How does a protein grip a surface where charged, water-loving groups lie beside oily ones? Covering the oily parts is usually favorable, but covering a charge strips away its water, and that cost must be repaid. This is the problem posed to our nanobody by its target, a response regulator from Bacteroidota.

Target sequence: MANEDKKIFICDDDQGILDVLEIILESQGYMIFKEIDSTLLFNKLKEEKGDLLLLDLWMPVLSGHELINIIRKDPQTKKLPIIVLSASRNEKDMALNAGANQFISKPFDMDEIITSVEKIIK

Starting nanobody: EVQLVESGGGLVQAGGSLRLSCAASGRTDSITSMGWFRQAPGKERTFVARISWSDGSTYYADSVKGRFTISRDNAKNTVYLQMNSLKPEDTAIYYCAAKVLDPRGILSDYWGQGTQVTVSS

Predicted starting complex, target first:
Amino acid sequence: MANEDKKIFICDDDQGILDVLEIILESQGYMIFKEIDSTLLFNKLKEEKGDLLLLDLWMPVLSGHELINIIRKDPQTKKLPIIVLSASRNEKDMALNAGANQFISKPFDMDEIITSVEKIIK
Amino acid sequence: EVQLVESGGGLVQAGGSLRLSCAASGRTDSITSMGWFRQAPGKERTFVARISWSDGSTYYADSVKGRFTISRDNAKNTVYLQMNSLKPEDTAIYYCAAKVLDPRGILSDYWGQGTQVTVSS
Repeated sequence: MANEDKKIFICDDDQGILDVLEIILESQGYMIFKEIDSTLLFNKLKEEKGDLLLLDLWMPVLSGHELINIIRKDPQTKKLPIIVLSASRNEKDMALNAGANQFISKPFDMDEIITSVEKIIK
Repeated sequence: EVQLVESGGGLVQAGGSLRLSCAASGRTDSITSMGWFRQAPGKERTFVARISWSDGSTYYADSVKGRFTISRDNAKNTVYLQMNSLKPEDTAIYYCAAKVLDPRGILSDYWGQGTQVTVSS
């Protein structure tokens, strides 16, 4: 599939994880925007329109659902597809209630990420 | 699998210092970062600090910047949290956490059991 027009934002507080996700998803043809600091993410989403947000909640669990709420309330970002990566089923309910489109439980492999992204992104 | 064991917690007077340690054991060769979270009674677990395994870069919550320092021992799979100028609001259970990306591409999070830090006024 031709993915070259699709822009994916990835937010994770681990630079090594961001770099691996970038390599994997760029190999599928996507344009990747990385953000290590979840407190800066919303402003970057307003500056650059994306087609999908991958959001790892490991470090900013509380700010993660609040961040999703903020995204859903802003006219520029309210329709942005969001996949949440989380270690806990309890976090699933919080993320989906806040407005995430999909939740992927850790542990997961990179093929799961590729498949889930492809399914949500058009 | 990775096991994380925290130590160094205790009771300390306000203005004092503590140093927390977290030792990782098991399949530790794929750790990408380690960090600290804390949970006060009746509150949600919140981020404190992390350190990247690849380049040593650090990140801190605003509430602890300038007072807490995270570090690692390259010869051991151990991270430390030096906590200075402690305040009663720092009272919490401190949890060590590790992110692991194994060679198969599986991303996992691991958590320790926690160590209690109590700061008296």

Every structure and binding outcome here is computed, not measured. Mutations are always in the binder, which is numbered sequentially rather than by an antibody scheme, and each mutant is made from the running best.

Q: The starting design has no reliable placement on the target, so its contacts are unknown. Is Y59Q in the CDR2 loop, with L101Y, G105A and I106L in CDR3, likely to make it stickier?

A: No, likely less sticky. This mutant cannot be placed either, so contacts offer no explanation. We keep the starting design.

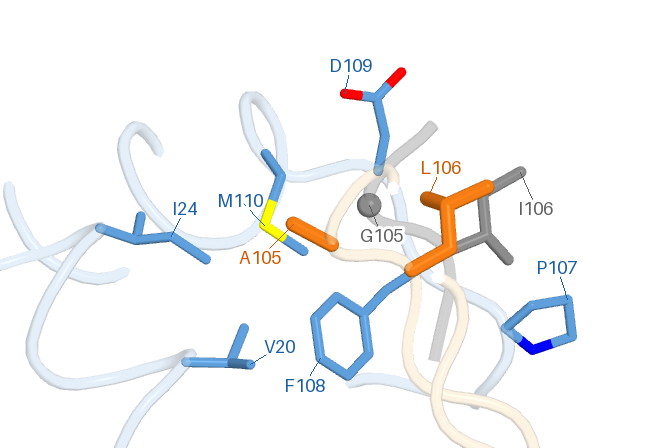
I106L and G105A, with old side chains in gray, new ones in orange, and target residues including Val20, Ile24 and Phe108 in blue. Dashes in these pictures mark polar contacts in a single prediction; the discussion ignores those that don't recur across predictions.

Q: Does a mutant with G105F and L107I, both in CDR3, retain, exceed or fall short of the starting design's predicted binding?

A: It far exceeds it in the model and becomes the running best. Binder Phe105 rests on target Val20. Binder Ile107 nestles among target Ile17, Leu21, Lys106 and Phe108, and its backbone hydrogen-bonds to that of Phe108. Burying oily surface probably anchors the loop, though we cannot divide the credit between the mutations.

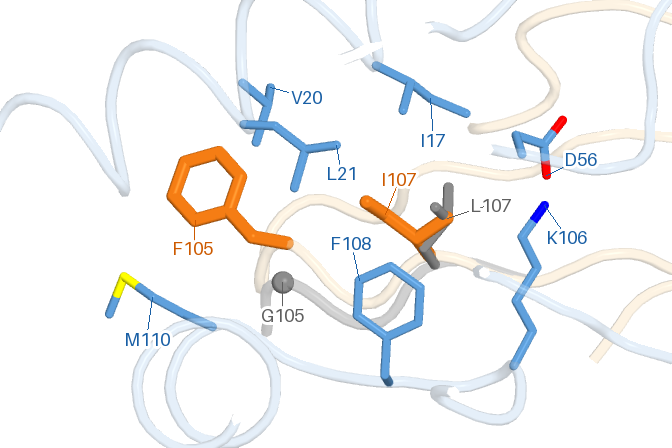
L107I and G105F with target Ile17, Val20, Leu21 and Phe108.

Q: Binder Ser108, in CDR3, only grazes target Lys106 and Pro107. Before we order S108R, is it predicted to hurt binding?

A: Yes, predicted binding suffers, so serine stays. Arginine lies against target Pro107, but that may not repay the cost of confining a long, charged side chain.

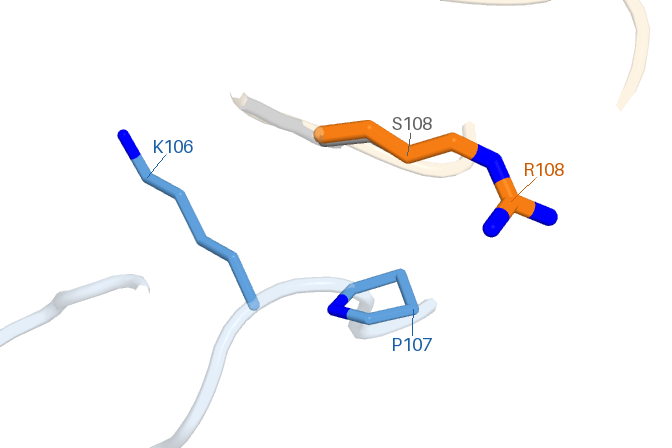
S108R with target Lys106 and Pro107.

Q: Binder Asp109, in CDR3, touches target Ala87 and forms a salt bridge with target Lys106, but sits near the target's negative Asp56. Is D109S a predicted gain in affinity?

A: No, it reduces predicted affinity and is set aside. Serine hydrogen-bonds to target Lys106. Losing the salt bridge and packing apparently outweighs any relief from repulsion.

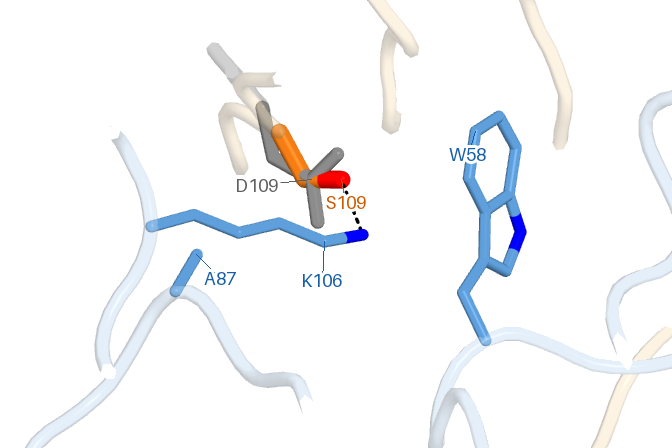
D109S with target Trp58, Ala87 and Lys106.

Q: Binder Leu101, in CDR3, leans on target Val20. Would L101I give the target a stronger partner?

A: No, an equivalent one is predicted, and the running best stands. Isoleucine also reaches target Gly16 and Ile17, while binder Glu44 loses contact with target Met94. Touching more residues need not mean gripping harder.

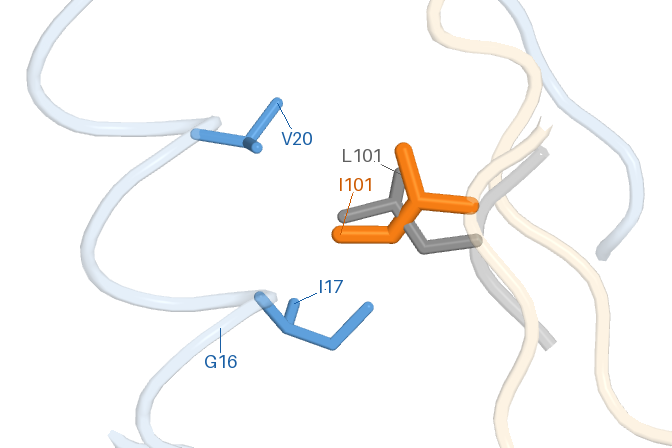
L101I with target Gly16, Ile17 and Val20.

Q: Binder Lys99, in CDR3, forms salt bridges with target Asp12, Asp13 and Asp56, touches target Trp58 and lies near the target's positive Lys106. Could K99A give a tighter hold?

A: No, a far looser hold is predicted, so lysine stays. The model no longer settles on a complex, probably because alanine offers the acidic cluster no countercharge.

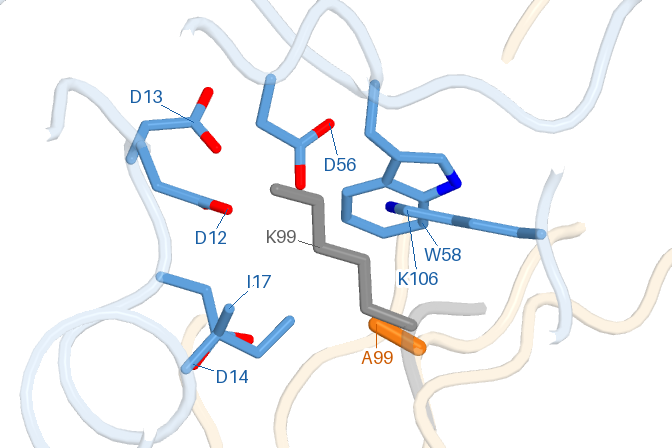
K99A with target Asp12, Asp13, Asp56 and Trp58.

Q: Binder Val100, in CDR3, makes no lasting contact with the target. Is V100T likely to make the binder stickier?

A: No, likely unchanged, and we keep the running best. Threonine has a similar shape and also stays clear of the target.

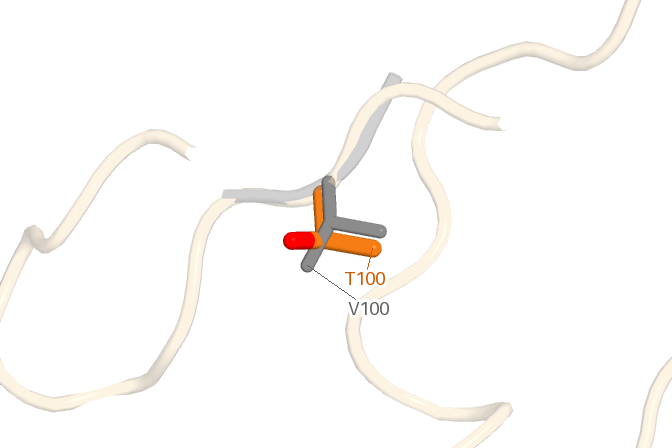
V100T, with no target residue near enough to draw.

Q: Binder Phe105 rests on target Val20. Does F105P retain, exceed or fall short of the running best's binding?

A: It is predicted to retain it, and phenylalanine stays. Proline touches target Val20 and Met110, while binder Leu101 gains target Gly16 and Ile17. An aromatic ring seems dispensable here.

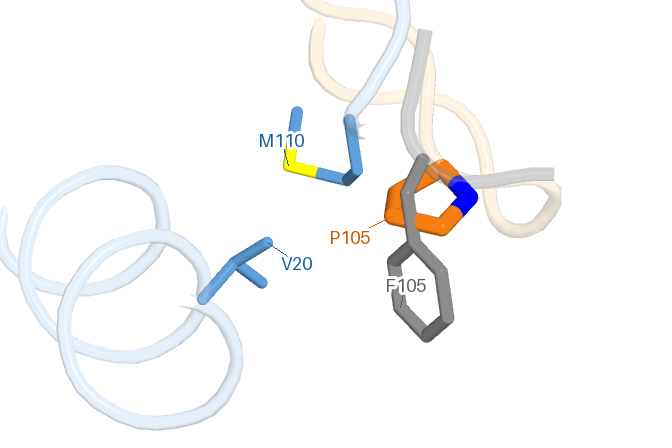
F105P with target Val20 and Met110.

Q: Binder Ser33, in CDR1, hydrogen-bonds to target Asp14, and binder Lys99 pairs with the acidic cluster. Should we expect S33R with K99H to hurt binding?

A: Yes, predicted binding suffers badly, and both are dropped. No dependable complex emerges. Histidine is shorter than lysine and mostly uncharged, while arginine may crowd serine's niche, so either could be responsible.

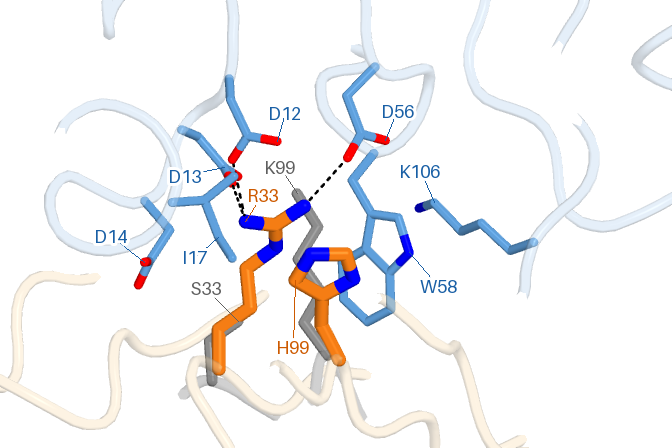
K99H and S33R with target Asp12, Asp13, Asp14 and Asp56.

Q: Binder Thr32, in CDR1, hydrogen-bonds to target Asp14. In CDR3, Leu101 touches target Val20, Ile106 skims target Pro107, Phe108 and Asp109, and the binder's own Asp109 pairs with target Lys106. Do T32S, L101I, I106T and D109S together gain affinity?

A: Yes, predicted affinity improves, and all four enter the running best. Binder Ser32 and Thr106 keep their predecessors' contacts, Ile101 adds target Gly16 and Ile17, and Ser109 hydrogen-bonds to target Lys106. Elsewhere, binder Arg45 gains target Trp58 and binder Phe105 gains target Ile24, while binder Glu44, Arg50 and Ala97 lose contacts.

Alone, D109S is unfavorable and L101I neutral, so the gain presumably comes from the other mutations or from the combination.

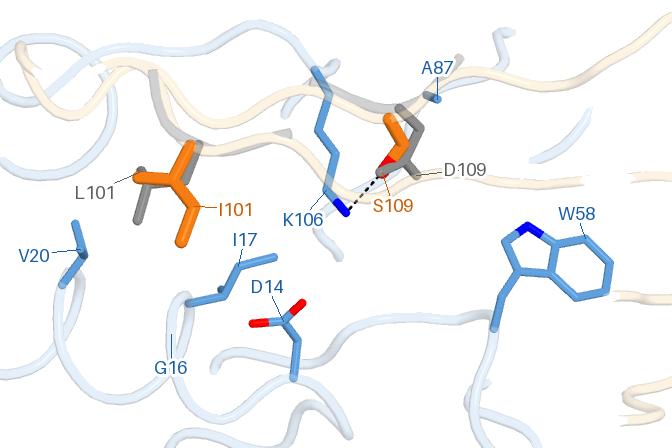
D109S and L101I with target Gly16, Ile17, Val20 and Lys106.

Q: Binder Thr106 only brushes target Pro107, Phe108 and Asp109. Does T106N give the target a stronger partner?

A: No, a much weaker one is predicted, so threonine stays. Asparagine settles against target Asp109, which does not explain the loss. Perhaps a side chain branched near the backbone, like threonine or isoleucine, helps shape this loop.

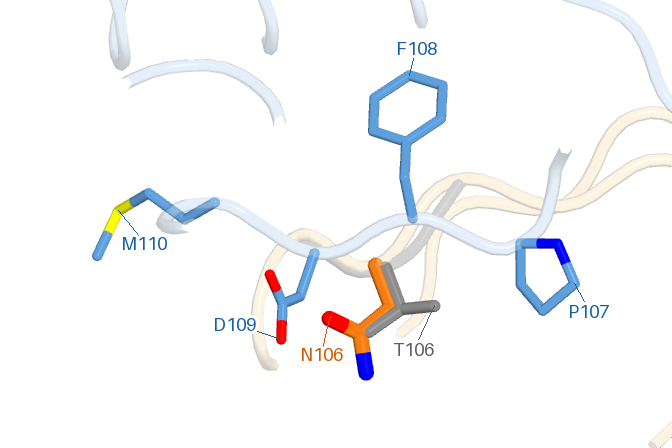
T106N with target Pro107, Phe108, Asp109 and Met110.

Q: Binder Ile107 sits among target Ile17, Leu21, Lys106 and Phe108, pairing backbones with the last. Could I107Q tighten the hold?

A: No, the modelled hold is far looser, and isoleucine stays. The binder's placement becomes uncertain, plausibly because a polar amide is costly to bury among oily groups.

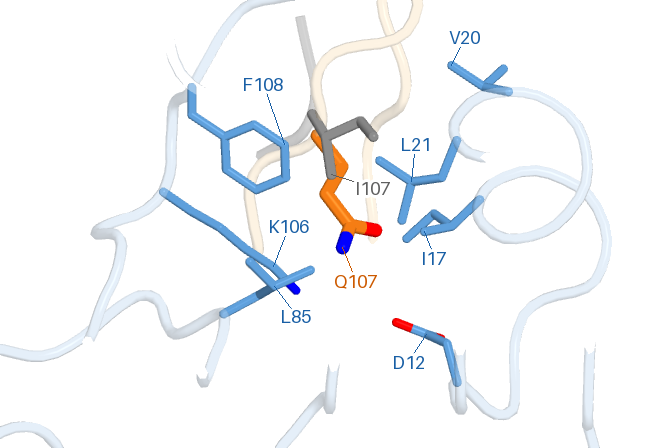
I107Q, laid onto the earlier design's pose, with target Ile17, Leu21, Lys106 and Phe108.

Q: Binder Ser33 hydrogen-bonds to target Asp14, and binder Ile101 covers target Gly16, Ile17 and Val20. Is S33R with I101V likely to make the binder stickier?

A: No, likely far less sticky, and the pair is discarded. Both mutants containing S33R lack a convincing complex, which casts suspicion on arginine without isolating it.

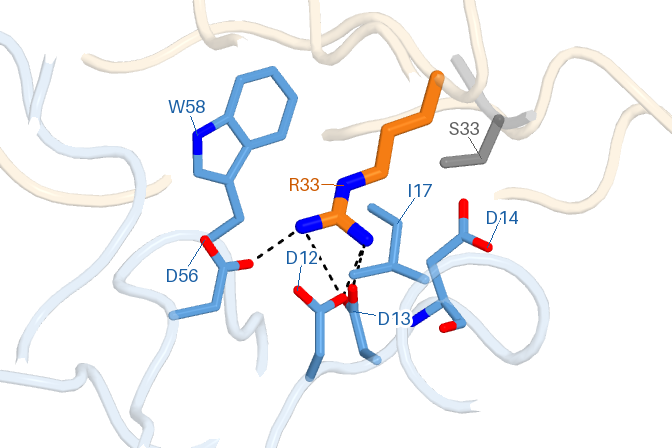
S33R with target Asp12, Asp13 and Asp14.

Q: Binder Val100 still has no persistent target contact. On the present running best, does V100T retain, exceed or fall short of its binding?

A: It is predicted to exceed it and is carried forward. Threonine makes no steady contact either, but binder Ser108 now rests on target Pro107. The effect may be indirect, through loop shape, and seems to depend on the surrounding sequence.

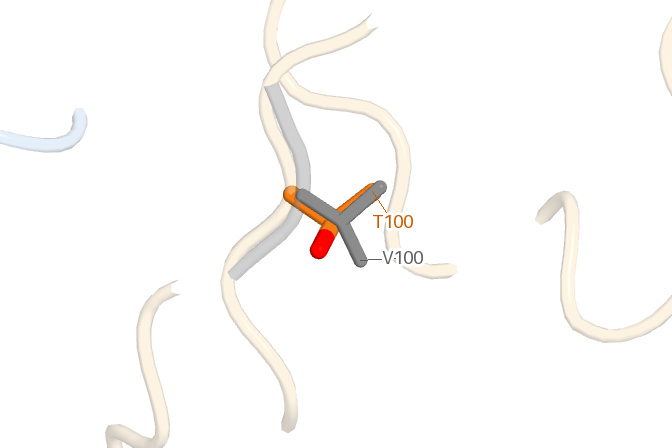
V100T, with no target residue within drawing range.

Q: Binder Lys99 bridges the acidic cluster and touches target Asp14 and Ile17, while binder Ile107 fits against target Ile17, Leu21 and Phe108. Before we order K99T with I107W, do they hurt binding?

A: Yes, predicted binding suffers greatly, so neither is kept. The model finds no trustworthy arrangement. Threonine removes the charge and tryptophan may be too bulky, but we cannot separate their effects.

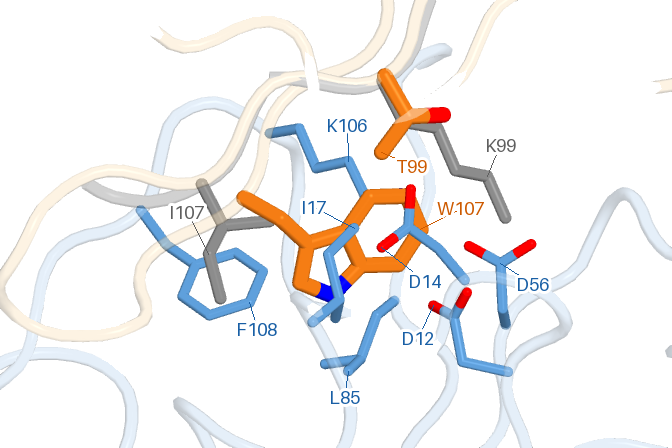
I107W and K99T, laid onto the earlier design's pose, with target Asp12, Ile17, Asp56 and Phe108.

Q: Binder Lys99 pairs with target Asp12, Asp13 and Asp56. Is the charge reversal K99D a gain-of-affinity mutation?

A: No, it sharply reduces predicted affinity, and lysine stays. Aspartate forms a salt bridge with target Lys106 and touches target Ile17 and Trp58, but gives up the original bridges and approaches the target's negative Asp14. As with alanine, the result suggests this spot needs positive charge.

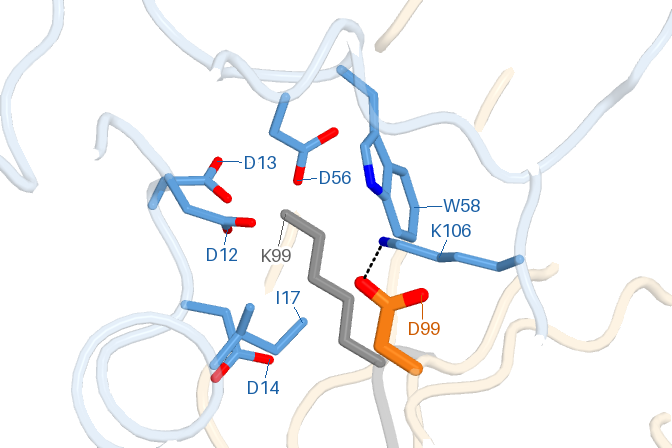
K99D with target Asp12, Asp13, Asp14, Asp56 and Lys106.

Q: Binder Ala97, at the base of CDR3, has no regular contact with the target. Could A97L give a tighter hold?

A: Yes, a tighter hold is predicted, and leucine joins the running best. It only grazes target Trp58, but binder Lys99 gains a hydrogen bond to that residue's backbone. The larger side chain may help by positioning its neighbors.

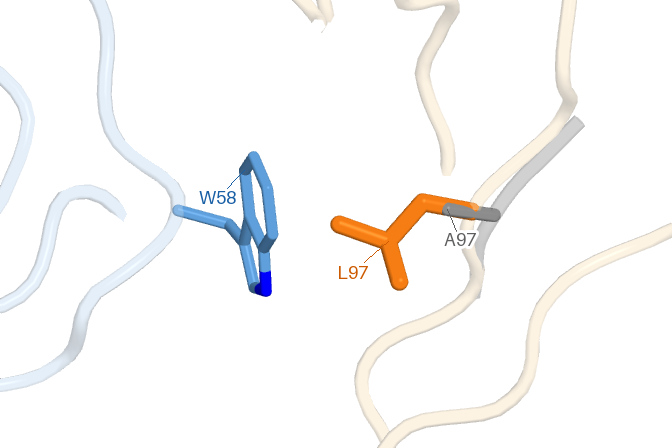
A97L with target Trp58.

Q: Binder Gly35, in CDR1, makes no sustained target contact, while binder Ile101 touches target Gly16, Ile17 and Val20. Does G35S with I101V give the target a stronger partner?

A: Yes, a stronger partner is predicted, and both are kept. Serine stays off the target, and valine retains target Ile17 and Val20. Binder Arg50 gains packing against target Asp13, and binder Phe105 against target Ile23. A subtle reseating may be responsible, though neither mutation can claim it alone. Valine's acceptance here also adds to the suspicion about S33R.

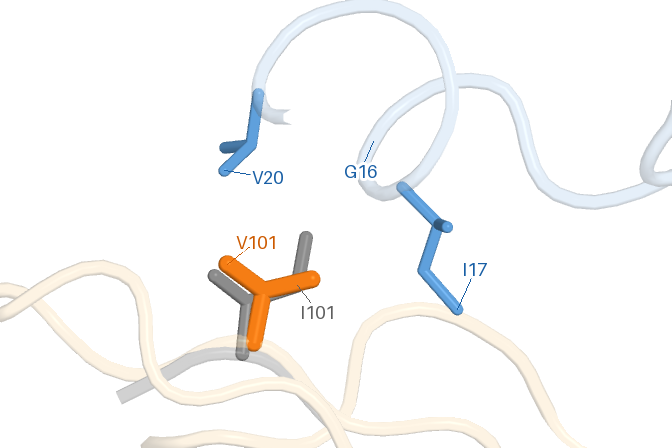
I101V with target Gly16, Ile17 and Val20.

This mutant is the overall best, with far better predicted binding than the start and a confidently modelled interface. It carries T32S, G35S, A97L, V100T, L101V, G105F, I106T, L107I and D109S.

Final sequence: EVQLVESGGGLVQAGGSLRLSCAASGRTDSISSMSWFRQAPGKERTFVARISWSDGSTYYADSVKGRFTISRDNAKNTVYLQMNSLKPEDTAIYYCLAKTVDPRFTISSYWGQGTQVTVSS

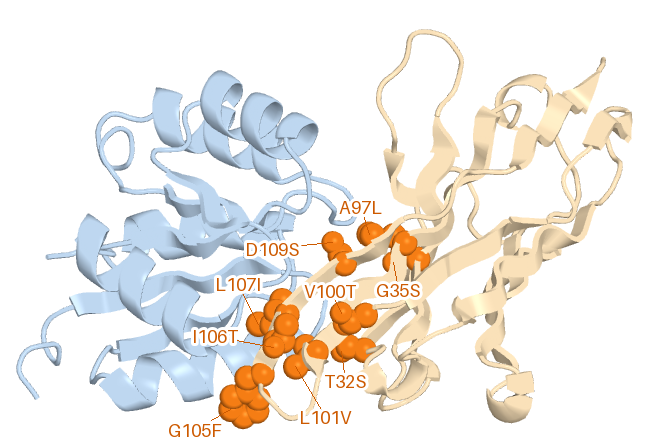
The whole final complex, with the target pale blue, the binder pale orange and side chains that differ from the start as orange spheres.

So what does this target want? The predictions favor a charged anchor and an oily one in CDR3. Lysine at binder position 99 reaches target Asp12, Asp13 and Asp56. Isoleucine at 107 fits target Ile17, Leu21 and Phe108 while pairing backbones with Phe108. Nonpolar side chains at binder positions 101 and 105 cover the target helix around Val20, with some freedom of shape.

Around these anchors, the favored design offers target Asp14 the small hydroxyl side chains of Ser32 and Ser33, and target Asp13 the charge of Arg50. Binder framework residues Phe37, Arg45 and Trp111 surround target Trp58. Leucine at binder position 97 and threonine at 100 and 106 are favored in this setting despite little direct contact.

The predictions argue against removing or reversing the binder's charge at 99, and against glutamine at 107, asparagine at 106 and arginine at 108. Arginine at 33 and tryptophan at 107 are also suspect, though each appears only alongside another mutation.